The starting design was an antibody Fv, a heavy chain (HC) paired with a light chain (LC), set against a bacterial 4-vinyl reductase (4VR) domain-containing protein.

Target sequence: MEKFNFKWSDLGDLAEGRPNLGMDTSVEVYRLMQYTMRAVLEKEFGDQKTREILVKAGRLAGVEFCTNILDKSLEVNKFIAQLHEKLLEFKIGVLKVEKMDHDFVKVIVTVSEDLDCSGLPVSGNTVCDYDEGFFQGIFETYTSQNFVVKEIDCWSTGERTCRFTINKNLIEG

Starting design: VH: QVQLVESGGNVVQPGRSLRLSCTASGFTFSNSSMHWVRQAPDKGLEWVAIILGDGYFKFYADSVKGRFTISRDNSKDTLYLQMNSLRAEDTAVYYCAKGGPSVSSFWILDVWGQGTTVTVSS VL: DIQMTQSPSTLSASVGDRVTITCRASQSVDKSLAWYQQKPGKAPKLLIYKASILQSGVPSRFSGSGSGTEFTLTISGLQPDDFATYYCQQLFGSDTFGQGTKVEIK

Computed backbone of the complex, before any changes:
């Protein structure tokens, strides 16, 4: 079986394809696609495997987003500032940094009005696995190092913002 | 056509305050980083401050940190620089400039205003 | 802060000459370097960004190269309109300019 690598160009020529409707669609259409895919994957493979699949998909998106939408050649404060601006532009959410070590050993960010989860009812389960992968892909592409990303607060767990830990995967010397 | 027009430059005594404005037209103001750069008489260029589109991120040169405040009003397409505790070495032409529209030009000063002159003398 | 040093401070050249201006950074700035032209009494004008990308509307006789700590601006076939002061600027971190290079026509 041949492996396919996702590339930004696989999104196609949207200006040619959508000359009248433009680049925008509704949050409901986005969430219908993701949530129904999650539901079917959960039925077919169970919760744990489904979460792994969504993290992997998010990581692919994060790698391509960083490569095509962000400037990796910038110092970290400018890189994070650009990330904030681009997430706003794409209406993915409002990124704020709560903690960031110089070497990315421990990073904590919040994403308010998160595209994937803002406004969801409390269920006790986190649902931002795609976002975990997305931030993993971005930080790994920027630093060329491995990261572990976990969501620790979510609308679906009773909070009004999504909070992520982004920690460099340290190699003991 | 992109235009940036600075105003508010004046002659003031040391220790006083002054507020500069920059009105923008011809582009989506709220999507662009905005910058202040100054040039003292017969000297080179010195960056002063940067503010990003929604105003959350701001950056200052060490020489002005704590004395100057950059801000923007996206409803009026206007950039501001509040300059407090002015010193003789703040005497310069002050330019506003905008960042570029692309990933690789985002921080680059692609369009500049004509400048406004601030003179701090006793 | 990253120190940016331009050389030479002043150069004299004739119309048609090829001139080269060098900019050195005290630490790596990757490709995050821009070049500006400033004529007397006027605002600076962007020429080149990301070390080598020519800004729209800038004549092709201008070119830039370099990465890391060493960068050059080259004008091939100098024109009377190119009499000006040229500045490099690093944008990797805190934005610093070089001290400028004045190009004088002989």
């Amino acid at each position: 079986m041949e492996k396919f690598n996702f590339k930004w160009s696989d999104l196609g020529d949207l200006a040619e394809g959508r000359p009248n409707l433009g680049m925008d669609t509704s949050v409901e259409v986005y969430r219908l696609m993701q949530y129904t895919m999650r539901a079917v994957l959960e039925k077919e493979f169970g919760d744990q495997k489904t979460r792994e699949i969504l993290v992997k998909a998010g990581r692919l998106a994060g790698v391509e987003f960083c490569t095509n939408i962000l400037d990796k050649s910038l110092e970290v404060n400018k890189f994070i500032a650009q990330l904030h601006e681009k997430l706003l532009e794409f209406k993915i959410g409002v990124l704020k940094v709560e903690k960031m070590d110089h070497d990315f050993v421990k990073v904590i960010v919040t994403v308010s009005e998160d595209l994937d989860c803002s406004g969801l009812p409390v269920s006790g389960n986190t649902v931002c696995d795609y976002d975990e992968g997305f931030f993993q892909g971005i930080f790994e592409t920027y630093t060329s190092q491995n990261f572990v990303v976990k969501e620790i607060d979510c609308w679906s767990t009773g909070e009004r913002t999504c909070r992520f830990t982004i920690n460099k995967n340290l190699i003991e010397g | 056509q992109v235009q940036l027009v600075e105003s508010g430059g004046n002659v003031v005594q040391p220790g006083r305050s002054l507020r500069l404005s920059c009105t923008a037209s011809g582009f989506t103001f709220s999507n662009s980083s905005m910058h202040w750069v100054r040039q003292a008489p017969d000297k080179g260029l010195e960056w002063v401050a940067i503010i990003l589109g929604d105003g959350y991120f701001k950056f200052y040169a060490d020489s002005v940190k704590g004395r100057f405040t950059i801000s923007r009003d996206n409803s009026k397409d206007t950039l501001y620089l509040q300059m407090n505790s002015l010193r003789a070495e703040d005497t310069a032409v002050y330019y506003c400039a905008k960042g570029g529209p692309s990933v690789s030009s985002f921080w680059i000063l692609d369009v500049w205003g004509q400048g406004t002159t601030v003179t701090v003398s006793s | 802060d990253i120190q940016m040093t331009q050389s030479p401070s002043t150069l004299s050249a004739s119309v048609g000459d090829r001139v080269t201006i060098t900019c050195r950074a005290s630490q790596s700035v990757d490709k995050s370097l821009a070049w500006y032209q400033q004529k007397p009494g006027k605002a600076p004008k962007l020429l080149i960004y990301k070390a080598s990308i020519l800004q729209s509307g800038v004549p092709s006789r201008f070119s830039g190269s370099g990465s890391g700590t060493e960068f050059t601006l080259t004008i091939s076939g100098l024109q009377p309109d190119d009499f000006a002061t040229y500045y490099c600027q690093q944008l990797f971190g805190s934005d610093t300019f070089g001290q400028g290079t004045k190009v004088e026509i002989k």

Residues are numbered sequentially along each chain, and those without an HC or LC label belong to the target. CDR-H2 lay along the target helix bearing Ala81, His84 and Glu85, while CDR-H3 reached from that helix to the stretch from Ile69 to Leu74. The LC held the loop from Asp71 to Glu75 and surrounded Lys78 with polar partners. All structures and changes in binding described here were computed, and none was measured.

Round 1 introduced LC S32R in CDR-L1, which was predicted to bind far worse. LC Ser32 had hydrogen bonded to both the side chain and the backbone of Ser73. With arginine, no reliable pose emerged, suggesting that a long, charged side chain could not fit where a small hydroxyl had approached the loop so closely.

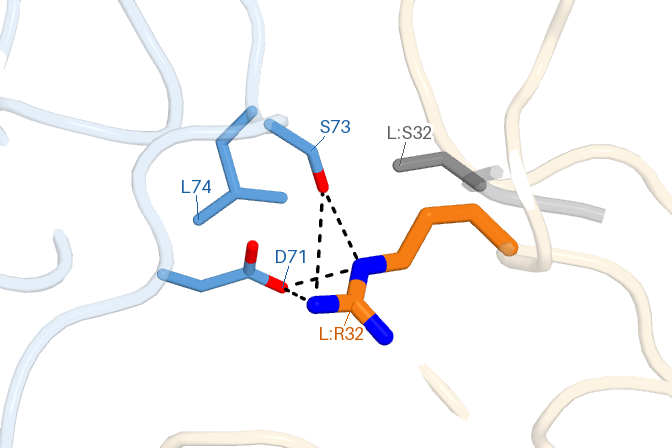
LC S32R is shown near Asp71, Ser73 and Leu74, with the old side chain gray, the new one orange and target residues blue. Throughout, dashed lines are the polar contacts of just the one model drawn; the text follows the consensus of the predictions, so the two can differ.

In round 2, HC F106P in CDR-H3 was strongly disfavored by the calculation. The phenylalanine had rested against Gln82 and Glu85, and the proline variant could not be placed with confidence. Proline restricts the backbone and removes its amide hydrogen, so it may have distorted the loop.

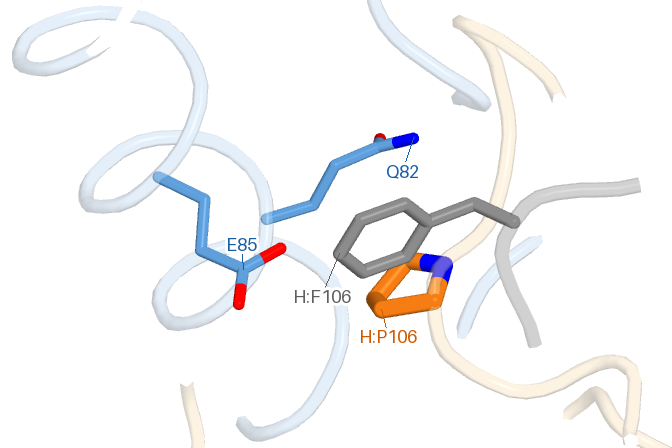
HC F106P is shown with Gln82 and Glu85.

Round 3 tested LC F92K in CDR-L3, and the predicted effect was positive. Lysine gave up the ring's contact with Ser73 but kept the packing against Leu74 and Glu75, along with the main-chain hydrogen bond to Glu75. A positive charge plausibly suited this acidic neighborhood, although no salt bridge appeared. This design became the baseline, the best so far and the parent for the next mutation.

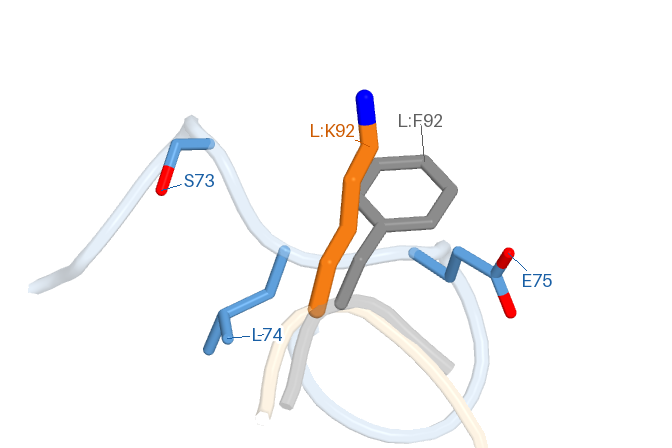
LC F92K is shown beside Ser73, Leu74 and Glu75.

HC F106S, in round 4, left predicted binding about the same. Serine made no lasting contact with the target, and HC Val103 also came away from Ile69, Leu70 and Asp71. That these losses cost so little suggested that the ring was dispensable and that proline's problem had lain in the backbone. The baseline kept phenylalanine.

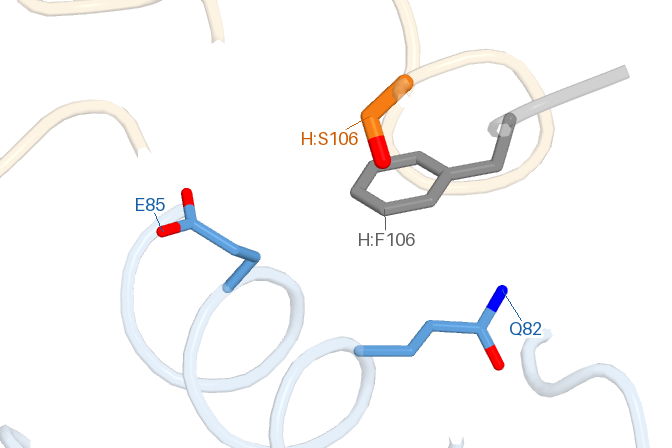
HC F106S is shown with Gln82 and Glu85.

For HC Y56I in CDR-H2, round 5, the predicted effect was strongly negative. Tyrosine had lain against His84 and Lys96, whereas isoleucine touched His84 and Val94. HC Val103 gained a contact with Gln82, but HC Gly53 lost its hydrogen bond to Glu85, and packing was lost between HC Asp54 and His84 and between HC Phe59 and Ala81. The shorter, branched side chain seemed to unsettle much of CDR-H2.

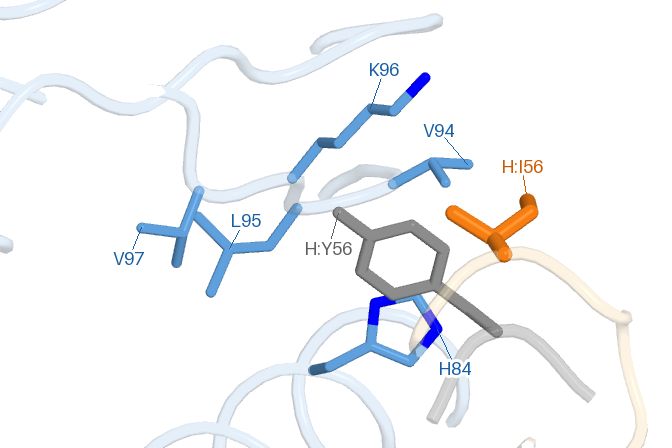
HC Y56I is shown among His84, Val94, Leu95, Lys96 and Val97.

Round 6 tried LC K92R, which the calculation treated as roughly neutral. Arginine kept the Leu74 contact and the main-chain bond to Glu75, and traded packing on Glu75 for a hydrogen bond to the Ser73 backbone. Either long, positive side chain apparently served here, and lysine stayed.

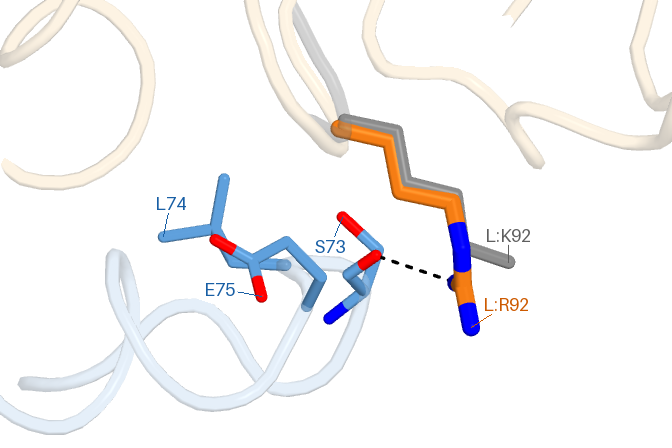
LC K92R is shown beside Ser73, Leu74 and Glu75.

HC G53S, the CDR-H2 mutation of round 7, was predicted to bind better. Glycine could hydrogen bond to Glu85 only through its backbone. Serine preserved that bond and added one from its hydroxyl, a compact donor well suited to a carboxylate, which probably explained the gain. The mutation joined LC F92K in the baseline.

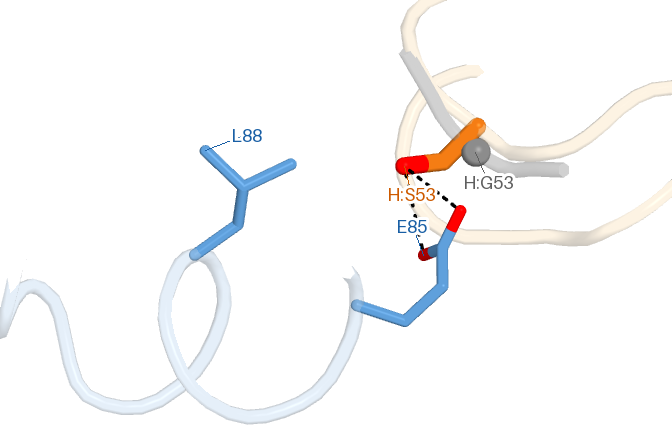
HC G53S is shown with Glu85 and Leu88.

Round 8 brought HC F57S, predicted to bind much worse. This CDR-H2 phenylalanine had covered Ile80, Ala81 and His84 on the helix, while serine only grazed His84. The likely cost was the loss of a largely nonpolar contact surface that a small polar residue could not replace.

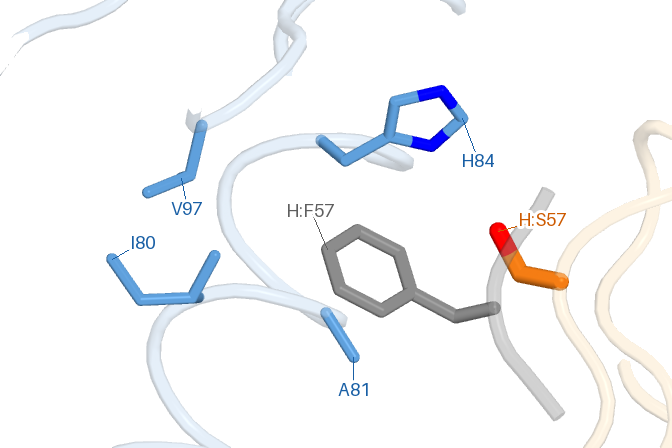
HC F57S is shown with Ile80, Ala81, His84 and Val97.

The calculation disfavored HC Y56W in round 9. In the current baseline, HC Tyr56 also hydrogen bonded to the backbone of Val97, in a target strand. Tryptophan still packed against His84 and Lys96 but lost that bond. HC Asp54 was no longer close to the like-charged Glu85, yet any relief was evidently too small to compensate.

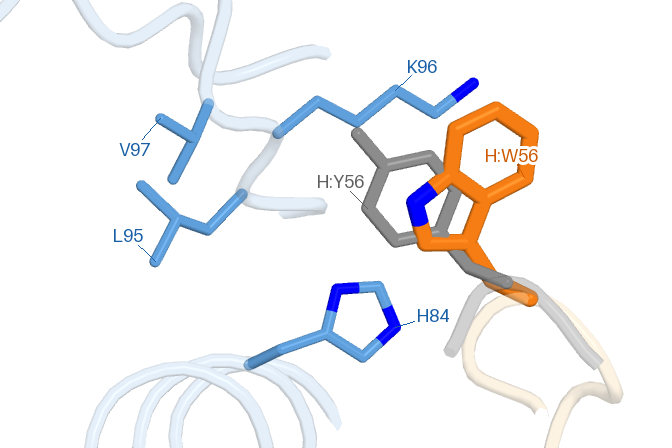
HC Y56W is shown among His84, Leu95, Lys96 and Val97.

Round 10 tested HC Y56N, with a negative predicted effect. Asparagine touched only His84, losing both the Lys96 packing and the Val97 bond. Taken with isoleucine and tryptophan, this suggested that hydrophobicity, aromaticity or polarity alone was not enough. Tyrosine offered a flat ring with a hydroxyl at the reach the strand seemed to require.

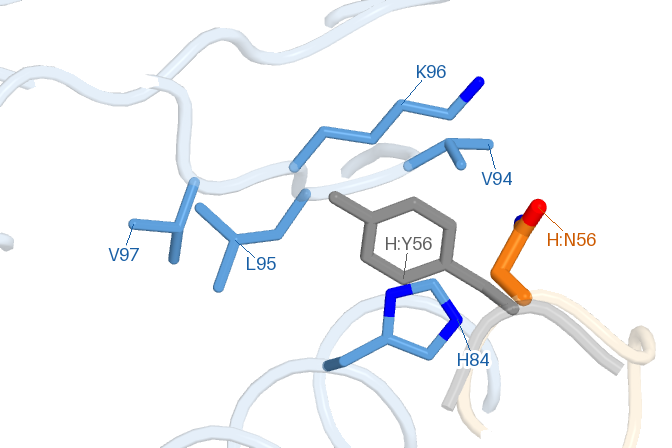
HC Y56N is shown among His84, Val94, Leu95, Lys96 and Val97.

In round 11, HC S53E was predicted to bind worse. Glutamate kept the backbone bond to Glu85 and packed against it, but replaced the hydroxyl's hydrogen bond with a negative charge beside another. HC Tyr56 also lost its bond to Val97. Repulsion was a likely contributor, especially with HC Asp54 already nearby.

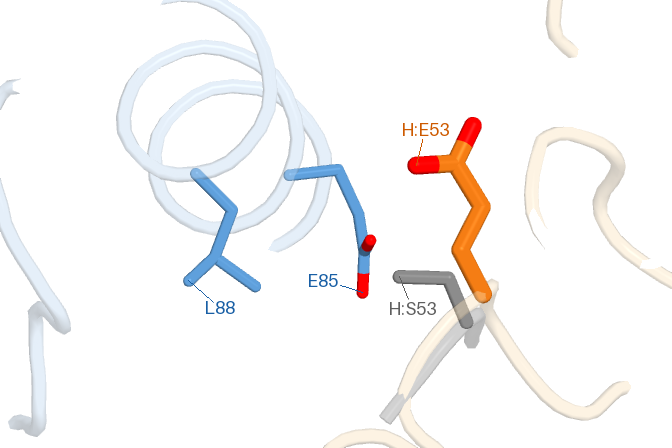
HC S53E is shown with Glu85 and Leu88.

HC F59Y, in round 12, was disfavored by the calculation. The added hydroxyl let this CDR-H2 residue hydrogen bond to the Asn77 backbone, but the ring's packing against Asn77 and Ala81 disappeared. A new hydrogen bond can be a poor trade when forming it appears to pull a ring off its seat.

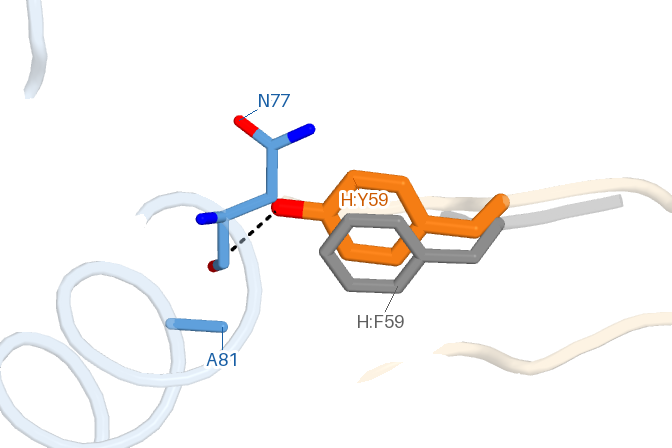
HC F59Y is shown with Asn77 and Ala81.

Round 13 made HC L52R in CDR-H2, and the predicted effect was strongly negative. Leucine had nestled against Ala81 and Glu85, and the arginine variant gave no dependable pose. Although Glu85 offered an opposite charge, the space over the helix was probably too tight for so long and polar a side chain.

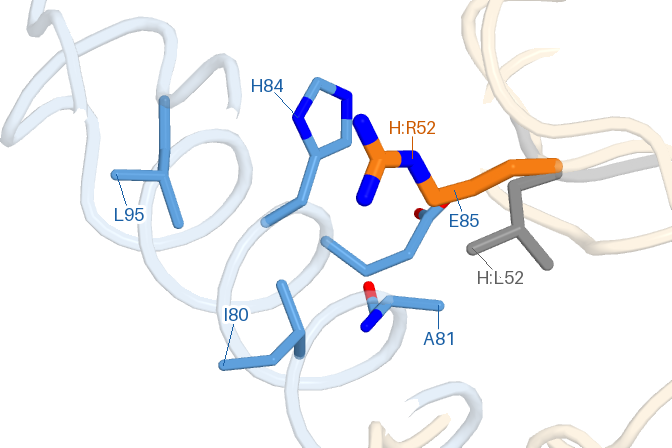
HC L52R, with the variant overlaid on the earlier design's pose, is shown near Ile80, Ala81, His84, Glu85 and Leu95.

LC L91Y in CDR-L3, round 14, was favored by the calculation. Leucine and tyrosine made the same backbone hydrogen bond to Lys78, so the contacts did not explain the gain. The ring may have supported the antibody's own loops, but that remained a guess. The mutation was carried into the baseline.

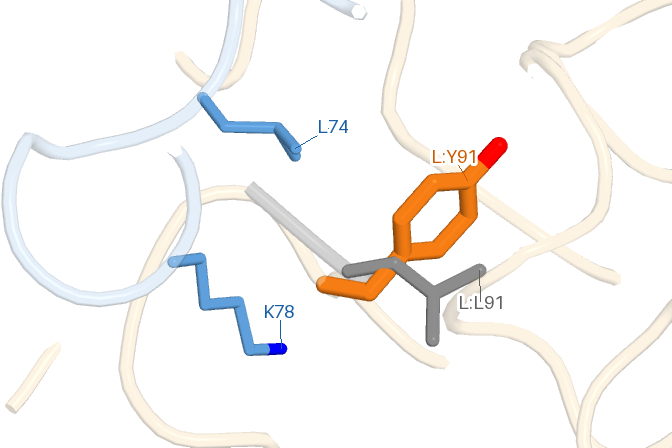
LC L91Y is shown with Leu74 and Lys78.

Round 15 examined LC K31S in CDR-L1, with essentially no predicted effect. Neither lysine nor serine held a stable contact with the target, which fitted the indifference to size and charge. The baseline was unchanged.

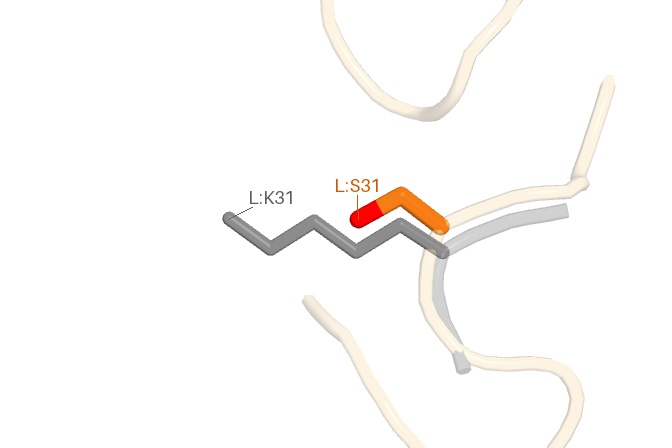
LC K31S is shown with no target residue near enough to be drawn.

In round 16, HC F106L was predicted to bind about as well as the baseline. Leucine took over the packing against Gln82 and Glu85, and HC Trp107 gained a contact with Gln82. Meanwhile, LC Lys50 lost its hydrogen bond to Ser73 and LC Lys92 its packing on Glu75. As with serine, contacts shifted without a clear net effect, and phenylalanine remained.

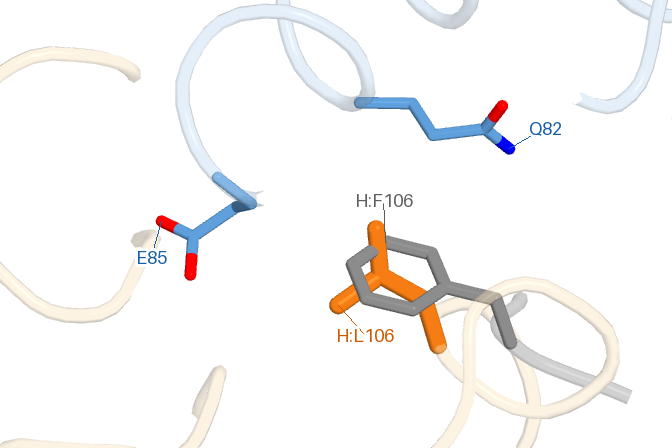
HC F106L is shown with Gln82 and Glu85.

The best design overall was therefore the baseline from round 14, carrying HC G53S, LC L91Y and LC F92K. It had a confidently modelled interface and was predicted to bind far better than the starting design.

Final design: VH: QVQLVESGGNVVQPGRSLRLSCTASGFTFSNSSMHWVRQAPDKGLEWVAIILSDGYFKFYADSVKGRFTISRDNSKDTLYLQMNSLRAEDTAVYYCAKGGPSVSSFWILDVWGQGTTVTVSS VL: DIQMTQSPSTLSASVGDRVTITCRASQSVDKSLAWYQQKPGKAPKLLIYKASILQSGVPSRFSGSGSGTEFTLTISGLQPDDFATYYCQQYKGSDTFGQGTKVEIK

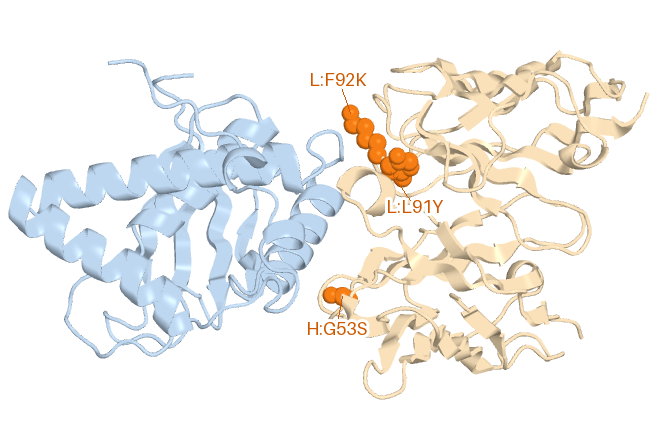
The whole final complex is shown with the target pale blue, the binder pale orange and the side chains that differ from the start as orange spheres.

Against this target, the predictions favored close, mostly nonpolar coverage of the helix by CDR-H2: leucine at HC 52 and phenylalanine at HC 57 and HC 59, all gathered around Ala81. They favored tyrosine at HC 56 to span His84 and the strand at Lys96 and Val97, and a small hydrogen bond donor at HC 53 for Glu85. On the LC, they favored a small polar residue at position 32 facing Ser73, tyrosine at 91, and lysine or arginine at 92 beside Leu74 and Glu75.

The salt bridges from LC Lys50 to Asp71 and from LC Asp95 to Lys78 persisted in the final model, as did the packing of HC Trp107 against Leu74, Lys78 and Ala81, but those residues were never mutated and their importance went untested. LC 31 tolerated serine, and HC 106 tolerated serine or leucine. The predictions argued against arginine at the close contacts HC 52 and LC 32, proline at HC 106, further negative charge next to Glu85, and giving up aromatic packing on the helix for a polar group.